# A helical minibinder on the UPF0235 protein DRN01_01030

The surface covered by this binder runs along one strand of the target, the UPF0235 protein DRN01_01030 from Thermoplasmata, and spreads onto the neighbouring helices and loops. It mixes isoleucines with lysines and a few other polar side chains. The binder, a 90-residue miniprotein, met it with its first two helices and the loop between them.

Target sequence: MTNVDDSIGESMEGVTLKIHVSTNSKKNLFPAGYDEWRKSIEIHVTQPPQDNKANKEIIQIISNFFNTKTENVKIISGKSSREKRIMVLSMSKKEVIDKLRGAFDELQ

Starting binder: HEELIRKFKIFLAVYFQAIKESPDSAEDIFDLFILELEIFFEQNGMSSKEMVSKLKKEFKEEAAKYPGKQKAVLRQVLKTAYKLFLEMLQ

Modelled complex:
Amino acid sequence: MTNVDDSIGESMEGVTLKIHVSTNSKKNLFPAGYDEWRKSIEIHVTQPPQDNKANKEIIQIISNFFNTKTENVKIISGKSSREKRIMVLSMSKKEVIDKLRGAFDELQ
Amino acid sequence: HEELIRKFKIFLAVYFQAIKESPDSAEDIFDLFILELEIFFEQNGMSSKEMVSKLKKEFKEEAAKYPGKQKAVLRQVLKTAYKLFLEMLQ
Repeated sequence: MTNVDDSIGESMEGVTLKIHVSTNSKKNLFPAGYDEWRKSIEIHVTQPPQDNKANKEIIQIISNFFNTKTENVKIISGKSSREKRIMVLSMSKKEVIDKLRGAFDELQ
Repeated sequence: HEELIRKFKIFLAVYFQAIKESPDSAEDIFDLFILELEIFFEQNGMSSKEMVSKLKKEFKEEAAKYPGKQKAVLRQVLKTAYKLFLEMLQ
């Protein structure tokens, strides 16, 4: 059972996610798992970490997963860190949790 | 233009809050803001080139004048971004 709720917060502007990033991966994958120690949703990106390459790919991957525009996905902390906080605008916490739990069920 | 202004205000509010709550440096928050600004403009069919140039110049110059107060400088830069955005829509 995944405690994904611990990685998800609400704000006035949208829903926040804590993520842990693995760069230089063989393929893009989100969610790629859940880290219980970090309370973070794992994401795999193929791009390297430098020059916002991974950051741009993260934005694209997450926007595709939630079926929303890239302008609705904001990296709010962790520019150079593998631990990042992402805000997804225009979605409820329930919608986000339901979608993530569905994806985690498919991983098993 | 009213919906676009509303969307831009929400975008700015995200980064005003990041300045308050993020452990990141002002420079790192600024770099994230610029990345997301470029995405916002691209998604709305607008060129960000001139605004990005002005904001980078302002942040660099003001941060040099006020070392140790870079988050206050960044708040000023966000206010400048709003002003410049409204000017672009006129």

Every structure and binding outcome here was computed, and none comes from experiment. Each variant was made from, and compared with, the best design up to that point, called the parent sequence.

## L32H

The binder's Leu32, on the second helix, lay against the target's strand residues Ile75 and Ser77 and the loop residue Lys79. Given L32H, the variant was expected to fall short of the parent sequence in binding.

Histidine reached Ile75 through Gly78 of the target and hydrogen-bonded to its Lys84. However, the binder's Asp31 lost its salt bridge to Lys79, and its Asp24 traded a hydrogen bond with the Gly78 backbone for one with Ser77. The polar ring probably suited this site less well than leucine and unsettled its neighbours.

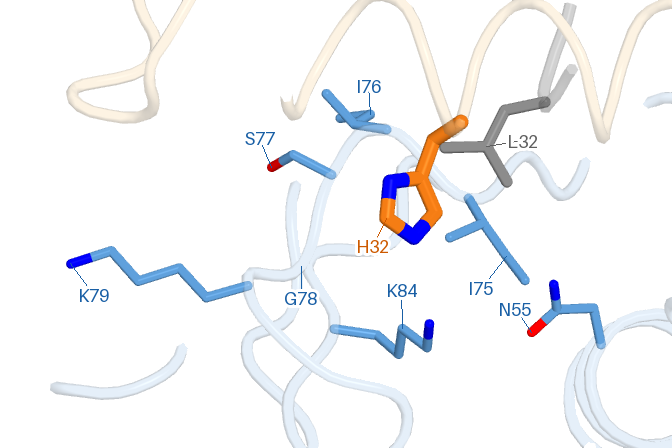
L32H beside the target's Ile75 to Lys79 and Lys84, with the old side chain gray, the new one orange and target residues blue. These views use one predicted model apiece and draw its polar contacts as dashes; the text follows the consensus of the predictions, so the two can differ.

## E36R

One turn along, the binder's Glu36 formed a salt bridge with the target's Lys74 and a hydrogen bond to the Ile75 backbone. E36R brought a large loss in predicted affinity.

The complex could no longer be modelled reliably. A long, positive side chain facing Lys74 would plausibly both repel and crowd it.

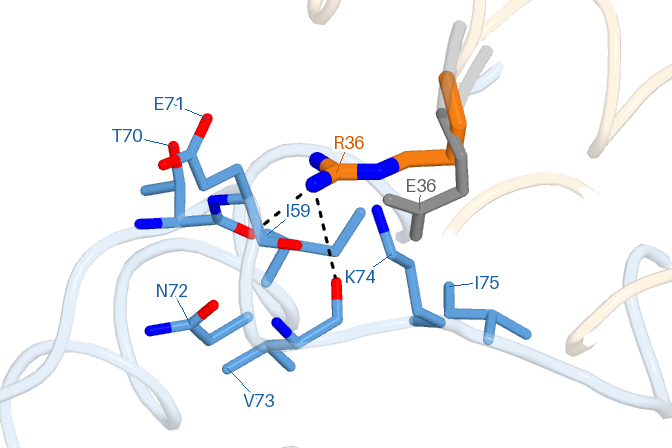
E36R with the target's Ile59 and Thr70 to Ile75.

## A18I/E36V

Ala18, on the binder's first helix, only grazed the target's Ile76, while Glu36 engaged Lys74 and Ile75. With A18I/E36V adopted, the target was predicted to be held far more weakly.

No dependable binding arrangement emerged. Isoleucine may have been too bulky at 18, and valine offered Lys74 no polar partner, but the two effects could not be separated.

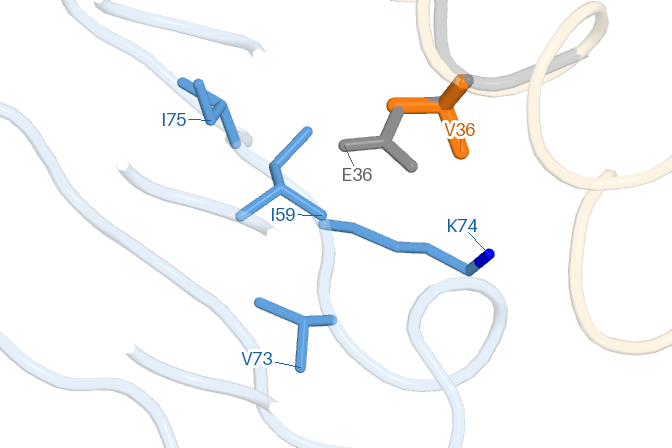
E36V with the target's Ile59, Val73, Lys74 and Ile75.

## S25P

Ser25 sat in the loop between the binder's first two helices and had no persistent contact with the target. Given S25P, the variant was expected to surpass the parent sequence, and it became the new parent.

Proline made no lasting contact either, so the contacts did not explain the gain. It may have stiffened the loop next to the binder's Asp24, which touched the target's Ser77 and Gly78.

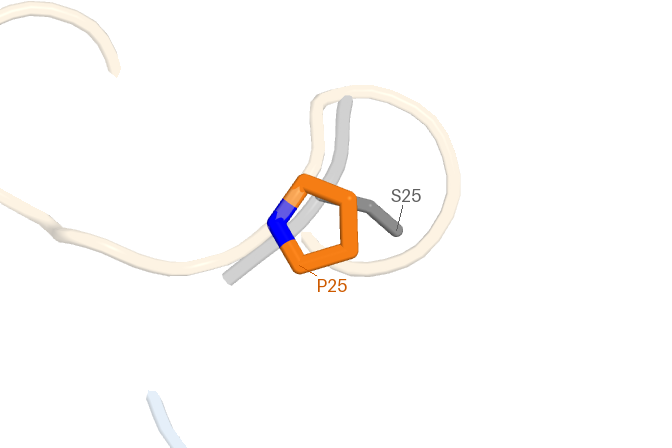
S25P, with no target residue near enough to be drawn.

## I10N

In this parent sequence, Ile10 of the binder's first helix rested on the target's Leu89. I10N produced a loss in predicted affinity.

Asparagine left Leu89 and merely brushed the target's Glu13. A hydrophobic contact had apparently been given up with no useful polar one in return.

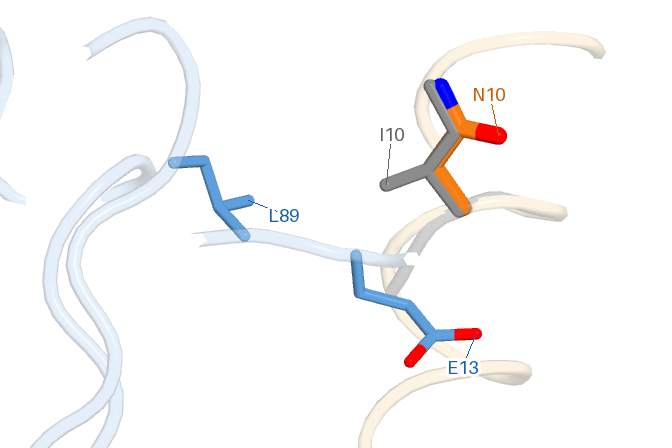
I10N with the target's Glu13 and Leu89.

## L32Q

The binder's Leu32 still covered the target's Ile75, Ser77 and Lys79. With glutamine in its place, the modelled hold on the target was far weaker.

The binder found no well-defined position. An amide pressed against an isoleucine gives up water without gaining a hydrogen-bond partner, a likely cost in the middle of an interface.

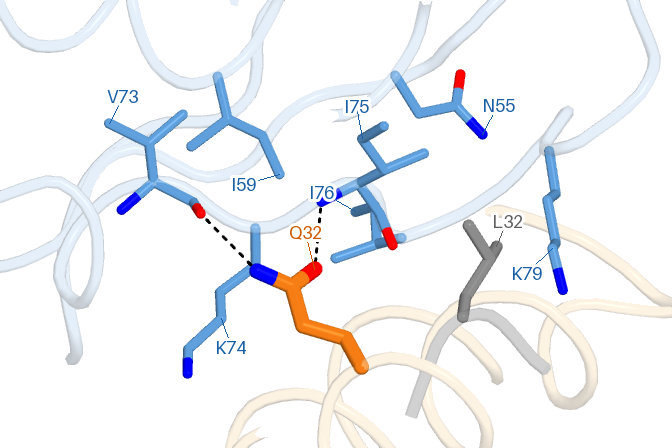
L32Q with the target's Asn55, Ile59, Val73 to Ile76 and Lys79.

## L32I

L32I exchanged the same leucine, over the target's Ile75, Ser77 and Lys79, for its isomer. This variant was expected to fall far short of the parent sequence.

Isoleucine touched the whole target stretch from Ile75 to Lys79, but the binder's Asp24 lost its side-on contact with Ser77 and its Asp28 came away from Lys79. The contacts hardly accounted for so large a drop. Branching next to the backbone may have altered how the helix sat, in which case shape mattered here as well as hydrophobicity.

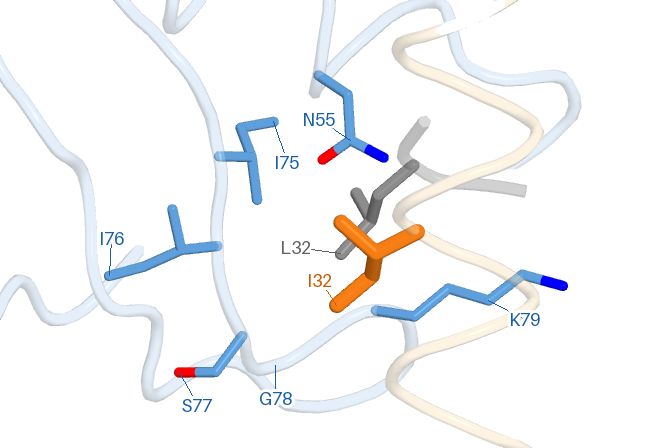
L32I with the target's Asn55 and Ile75 to Lys79.

## L32N/E36S

This variant changed both of the binder's Leu32, over the target's Ile75, Ser77 and Lys79, and Glu36, paired with Lys74. L32N/E36S gave a large loss in predicted affinity.

Asn32 retained only Ile75, and Ser36 scarcely reached Lys74 and Ile75. Shortening both side chains probably loosened the second helix from the strand, though this variant alone could not apportion the loss.

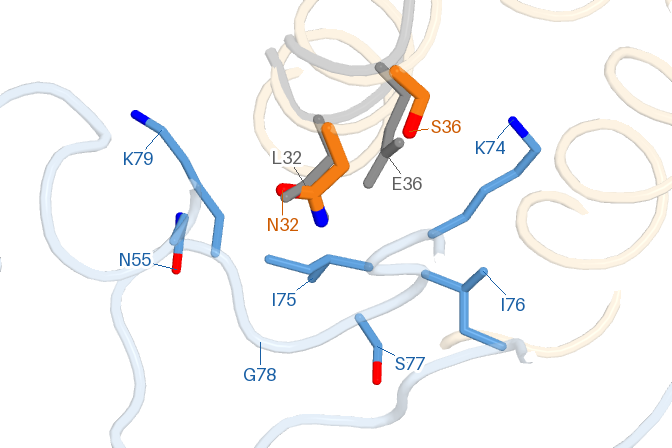
L32N/E36S with the target's Asn55 and Lys74 to Lys79.

## Q43N

Near the end of the binder's second helix, Gln43 hydrogen-bonded to the target's Thr70 and leaned on Glu71. With Q43N, the target was predicted to be held about as tightly, and the parent sequence was retained.

The shorter amide preserved both interactions, which probably explained the tie. The binder's Ile10 also picked up the target's Glu13, to no evident benefit.

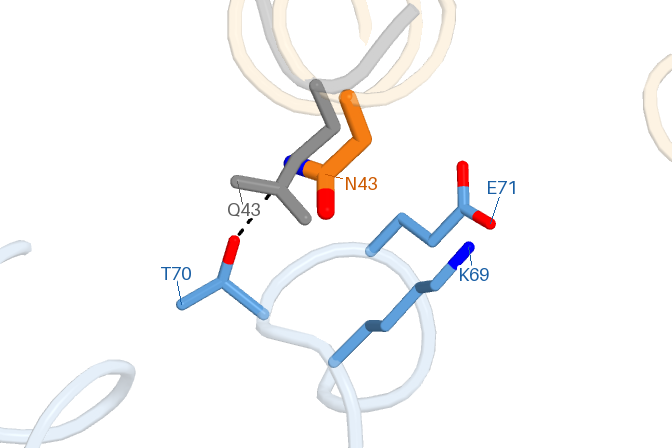
Q43N with the target's Lys69, Thr70 and Glu71.

## F11T/N44H

Phe11, on the binder's first helix, lay against the target's Lys74, and Asn44, on the second, hydrogen-bonded to Glu71. Given F11T/N44H, the variant was expected to outdo the parent sequence, and both mutations were carried forward.

Thr11 stayed against Lys74 and added a hydrogen bond to it, while His44 kept the bond to Glu71 and fitted more closely against that residue. The binder's Leu32 gained the target's Ile76, and Glu36 lost its bond to the Ile75 backbone. Either new side chain could have supplied the improvement, since neither was tested alone.

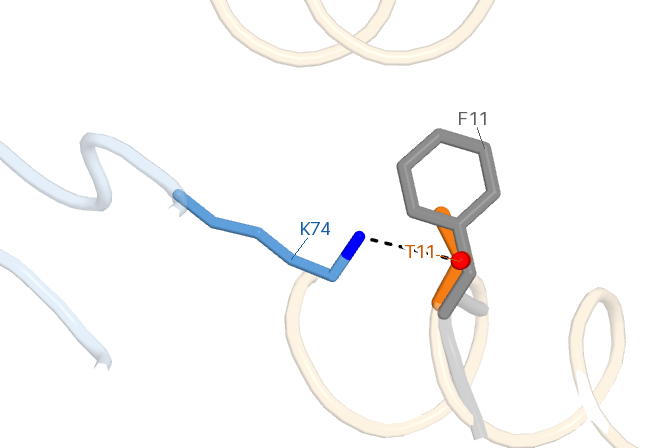
F11T with the target's Lys74.

## E36S

The binder's Glu36 now touched only the target's Lys74, still through a salt bridge. E36S on its own yielded a gain in predicted affinity and was kept.

Serine hydrogen-bonded to Lys74, and the binder's Leu35 came into contact with the target's Ile59. The salt bridge was therefore dispensable in this background, and the smaller side chain may have let the helix settle closer. This cast suspicion on Asn32 in L32N/E36S, although that variant also lacked Thr11 and His44.

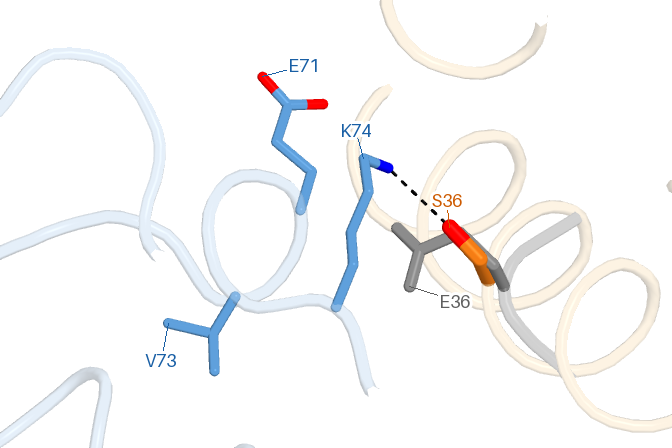
E36S with the target's Glu71, Val73 and Lys74.

## V14Y

Val14, on the binder's first helix, also sat against the target's Lys74. With V14Y in place, the modelled complex was much weaker.

Tyrosine reached instead toward the target's Ser11, Glu13, Met87 and Leu89, hydrogen-bonding to Ser11. Both it and the binder's Tyr15 lost touch with Lys74. The large ring seemed to have won peripheral contacts at the expense of the fit around that lysine.

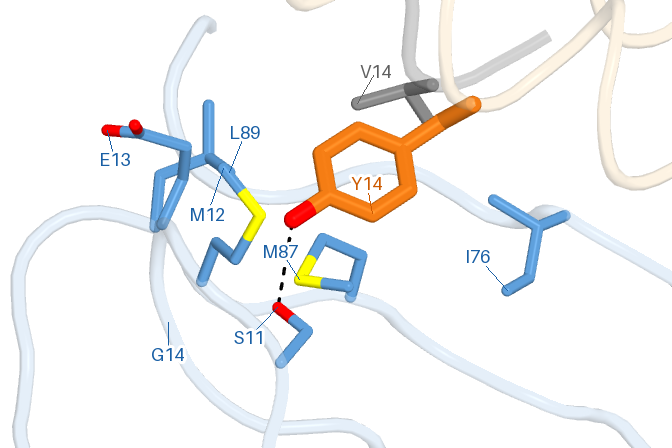
V14Y with the target's Ser11 to Gly14, Ile76, Met87 and Leu89.

## L32W

The binder's Leu32 by now contacted the target's Ile75, Ile76, Ser77 and Lys79. Given L32W, the variant was expected to bind less well than the parent sequence.

Tryptophan kept those partners and added Gly78, but the binder's Asp31 no longer lay snugly against Lys79, and Asp24 swapped its close fit on Ser77 for a hydrogen bond. As with histidine, a ring here appeared to disturb the surrounding contacts.

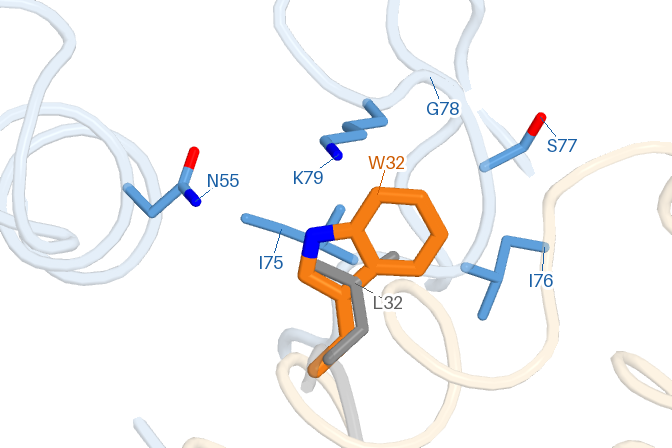
L32W with the target's Asn55 and Ile75 to Lys79.

## Q43N

Q43N was made in the updated parent sequence, where the binder's Gln43 still bonded to the target's Thr70 and touched Glu71. Predicted affinity was essentially level, and glutamine stayed.

Asparagine again reproduced both contacts, suggesting that either length of amide could serve.

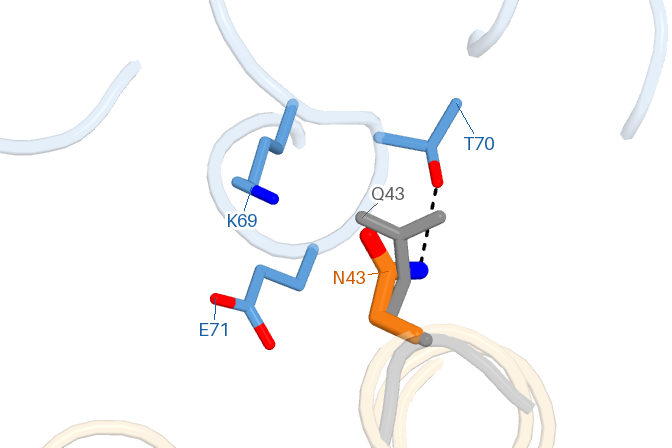
Q43N in the updated parent sequence, with the target's Lys69, Thr70 and Glu71.

## Q43R

Q43R put a charge in place of that glutamine beside the target's Thr70 and Glu71. The target was predicted to be held about equally tightly, so the parent sequence stood.

Arginine lost the Thr70 hydrogen bond and lay against Glu71 and Lys69, close to the latter's like charge. This position at the rim of the interface seemed forgiving, perhaps because it remained open to water.

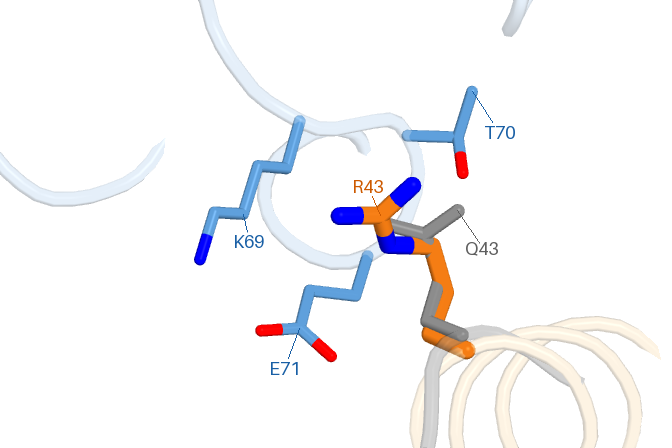
Q43R with the target's Lys69, Thr70 and Glu71.

## L32V

L32V shortened the binder's leucine over the target's Ile75, Ile76, Ser77 and Lys79. The variant was expected to trail the parent sequence in binding.

Valine held the other partners but no longer reached Ser77. Smaller than leucine and branched like isoleucine, it probably filled the site less well.

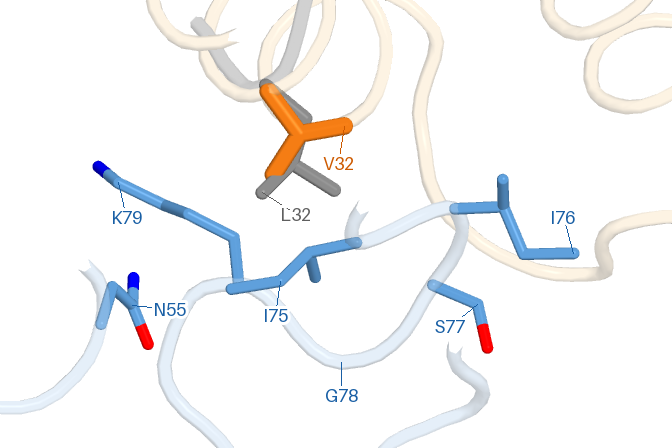
L32V with the target's Asn55 and Ile75 to Lys79.

## D28E

Asp28, early in the binder's second helix, rested against the target's Lys79. D28E left predicted affinity about unchanged and was not carried forward.

Glutamate made the same contact with the same charge, and a flexible lysine could presumably accommodate either length.

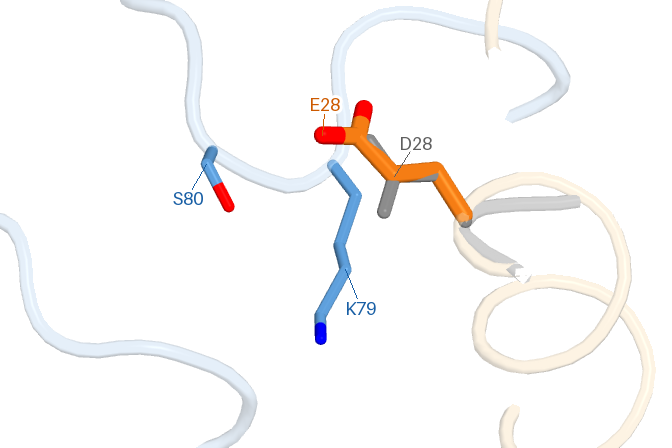
D28E with the target's Lys79 and Ser80.

## A18D/D31L

The binder's Ala18 lay just within reach of the target's Ile76, and its Asp31 formed a salt bridge with Lys79. With A18D/D31L, the predicted hold on the target weakened greatly.

The models gave no trustworthy complex. Aspartate at 18 would bring a charge up to a hydrophobic side chain, and leucine at 31 would remove the salt bridge. Either or both could have been responsible.

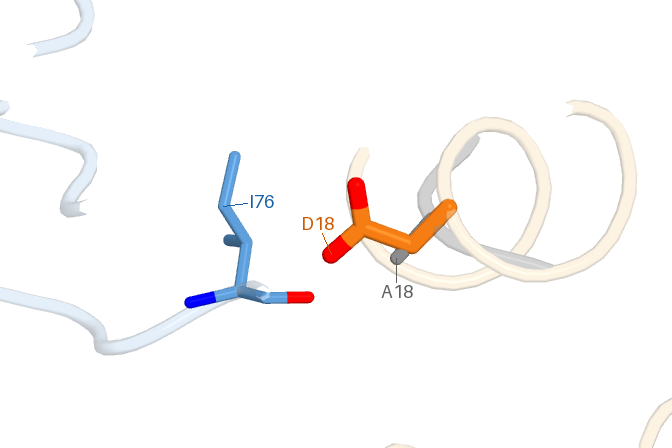
A18D beside the target's Ile76, with the variant laid onto the earlier design's pose.

## F40Y

Phe40, on the binder's second helix, made only glancing contact with the target's Glu71. Given F40Y, the variant was expected to roughly match the parent sequence, which was retained.

Tyrosine was just as marginal, and its hydroxyl apparently found no partner on the target.

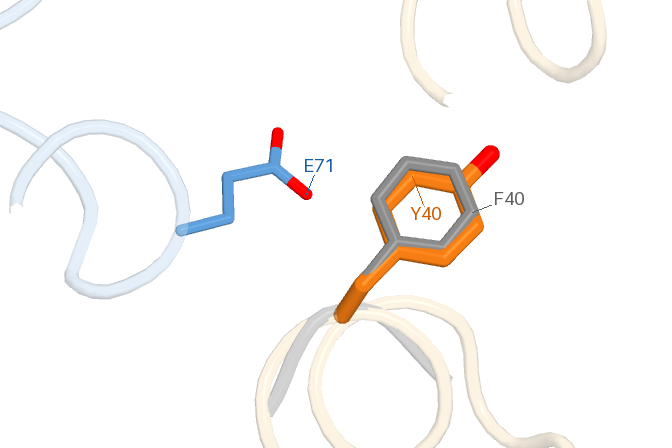
F40Y with the target's Glu71.

## The resulting design

The best design overall carried F11T/S25P/E36S/N44H. It was predicted to bind far better than the starting binder, with a confidently modelled interface.

Final binder: HEELIRKFKITLAVYFQAIKESPDPAEDIFDLFILSLEIFFEQHGMSSKEMVSKLKKEFKEEAAKYPGKQKAVLRQVLKTAYKLFLEMLQ

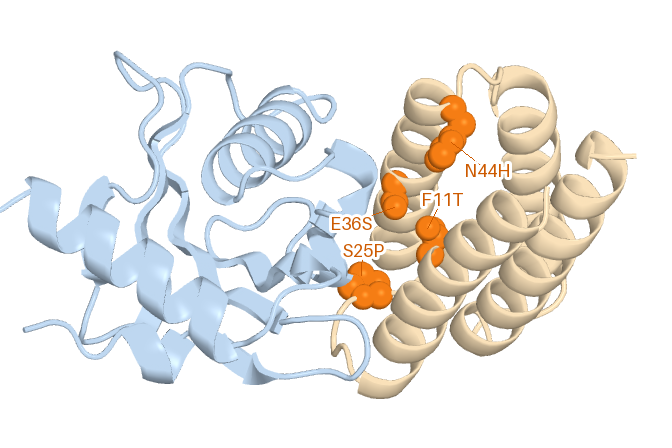
The final complex, with the target pale blue, the binder pale orange and the side chains that differ from the start as orange spheres.

## What this target wants from a binder

The predictions favored a close fit along the target's Lys74 to Lys79. At binder position 32, over Ile75 to Ser77, they preferred leucine to every polar, aromatic or differently branched replacement tried. Around Lys74 they favored compact side chains: valine at 14 and the hydrogen-bonding Thr11 and Ser36, although Thr11 was only tested together with His44.

On the flanks, the favored design had hydrophobic Ile10 on the target's Leu89 and a loop proline at 25. Its Leu35 and Ile39 covered the target's Ile59, Tyr15 bonded to the Ile75 backbone, and Asp24 bonded to the Gly78 backbone, but none of those four was varied. Charges were complementary, with the binder's Asp28 and Asp31 by Lys79, and its Lys7 by Glu71, which His44 also engaged. Positions 28, 40 and 43 tolerated the substitutions tried.

The predictions argued against arginine at 36, a bulky ring at 14 and asparagine at 10. They also suggested caution in enlarging Ala18 or removing Asp31, though those changes were only seen in pairs. Extra contacts were a poor guide on this surface, since several variants touched more of the target and were still predicted to bind less well.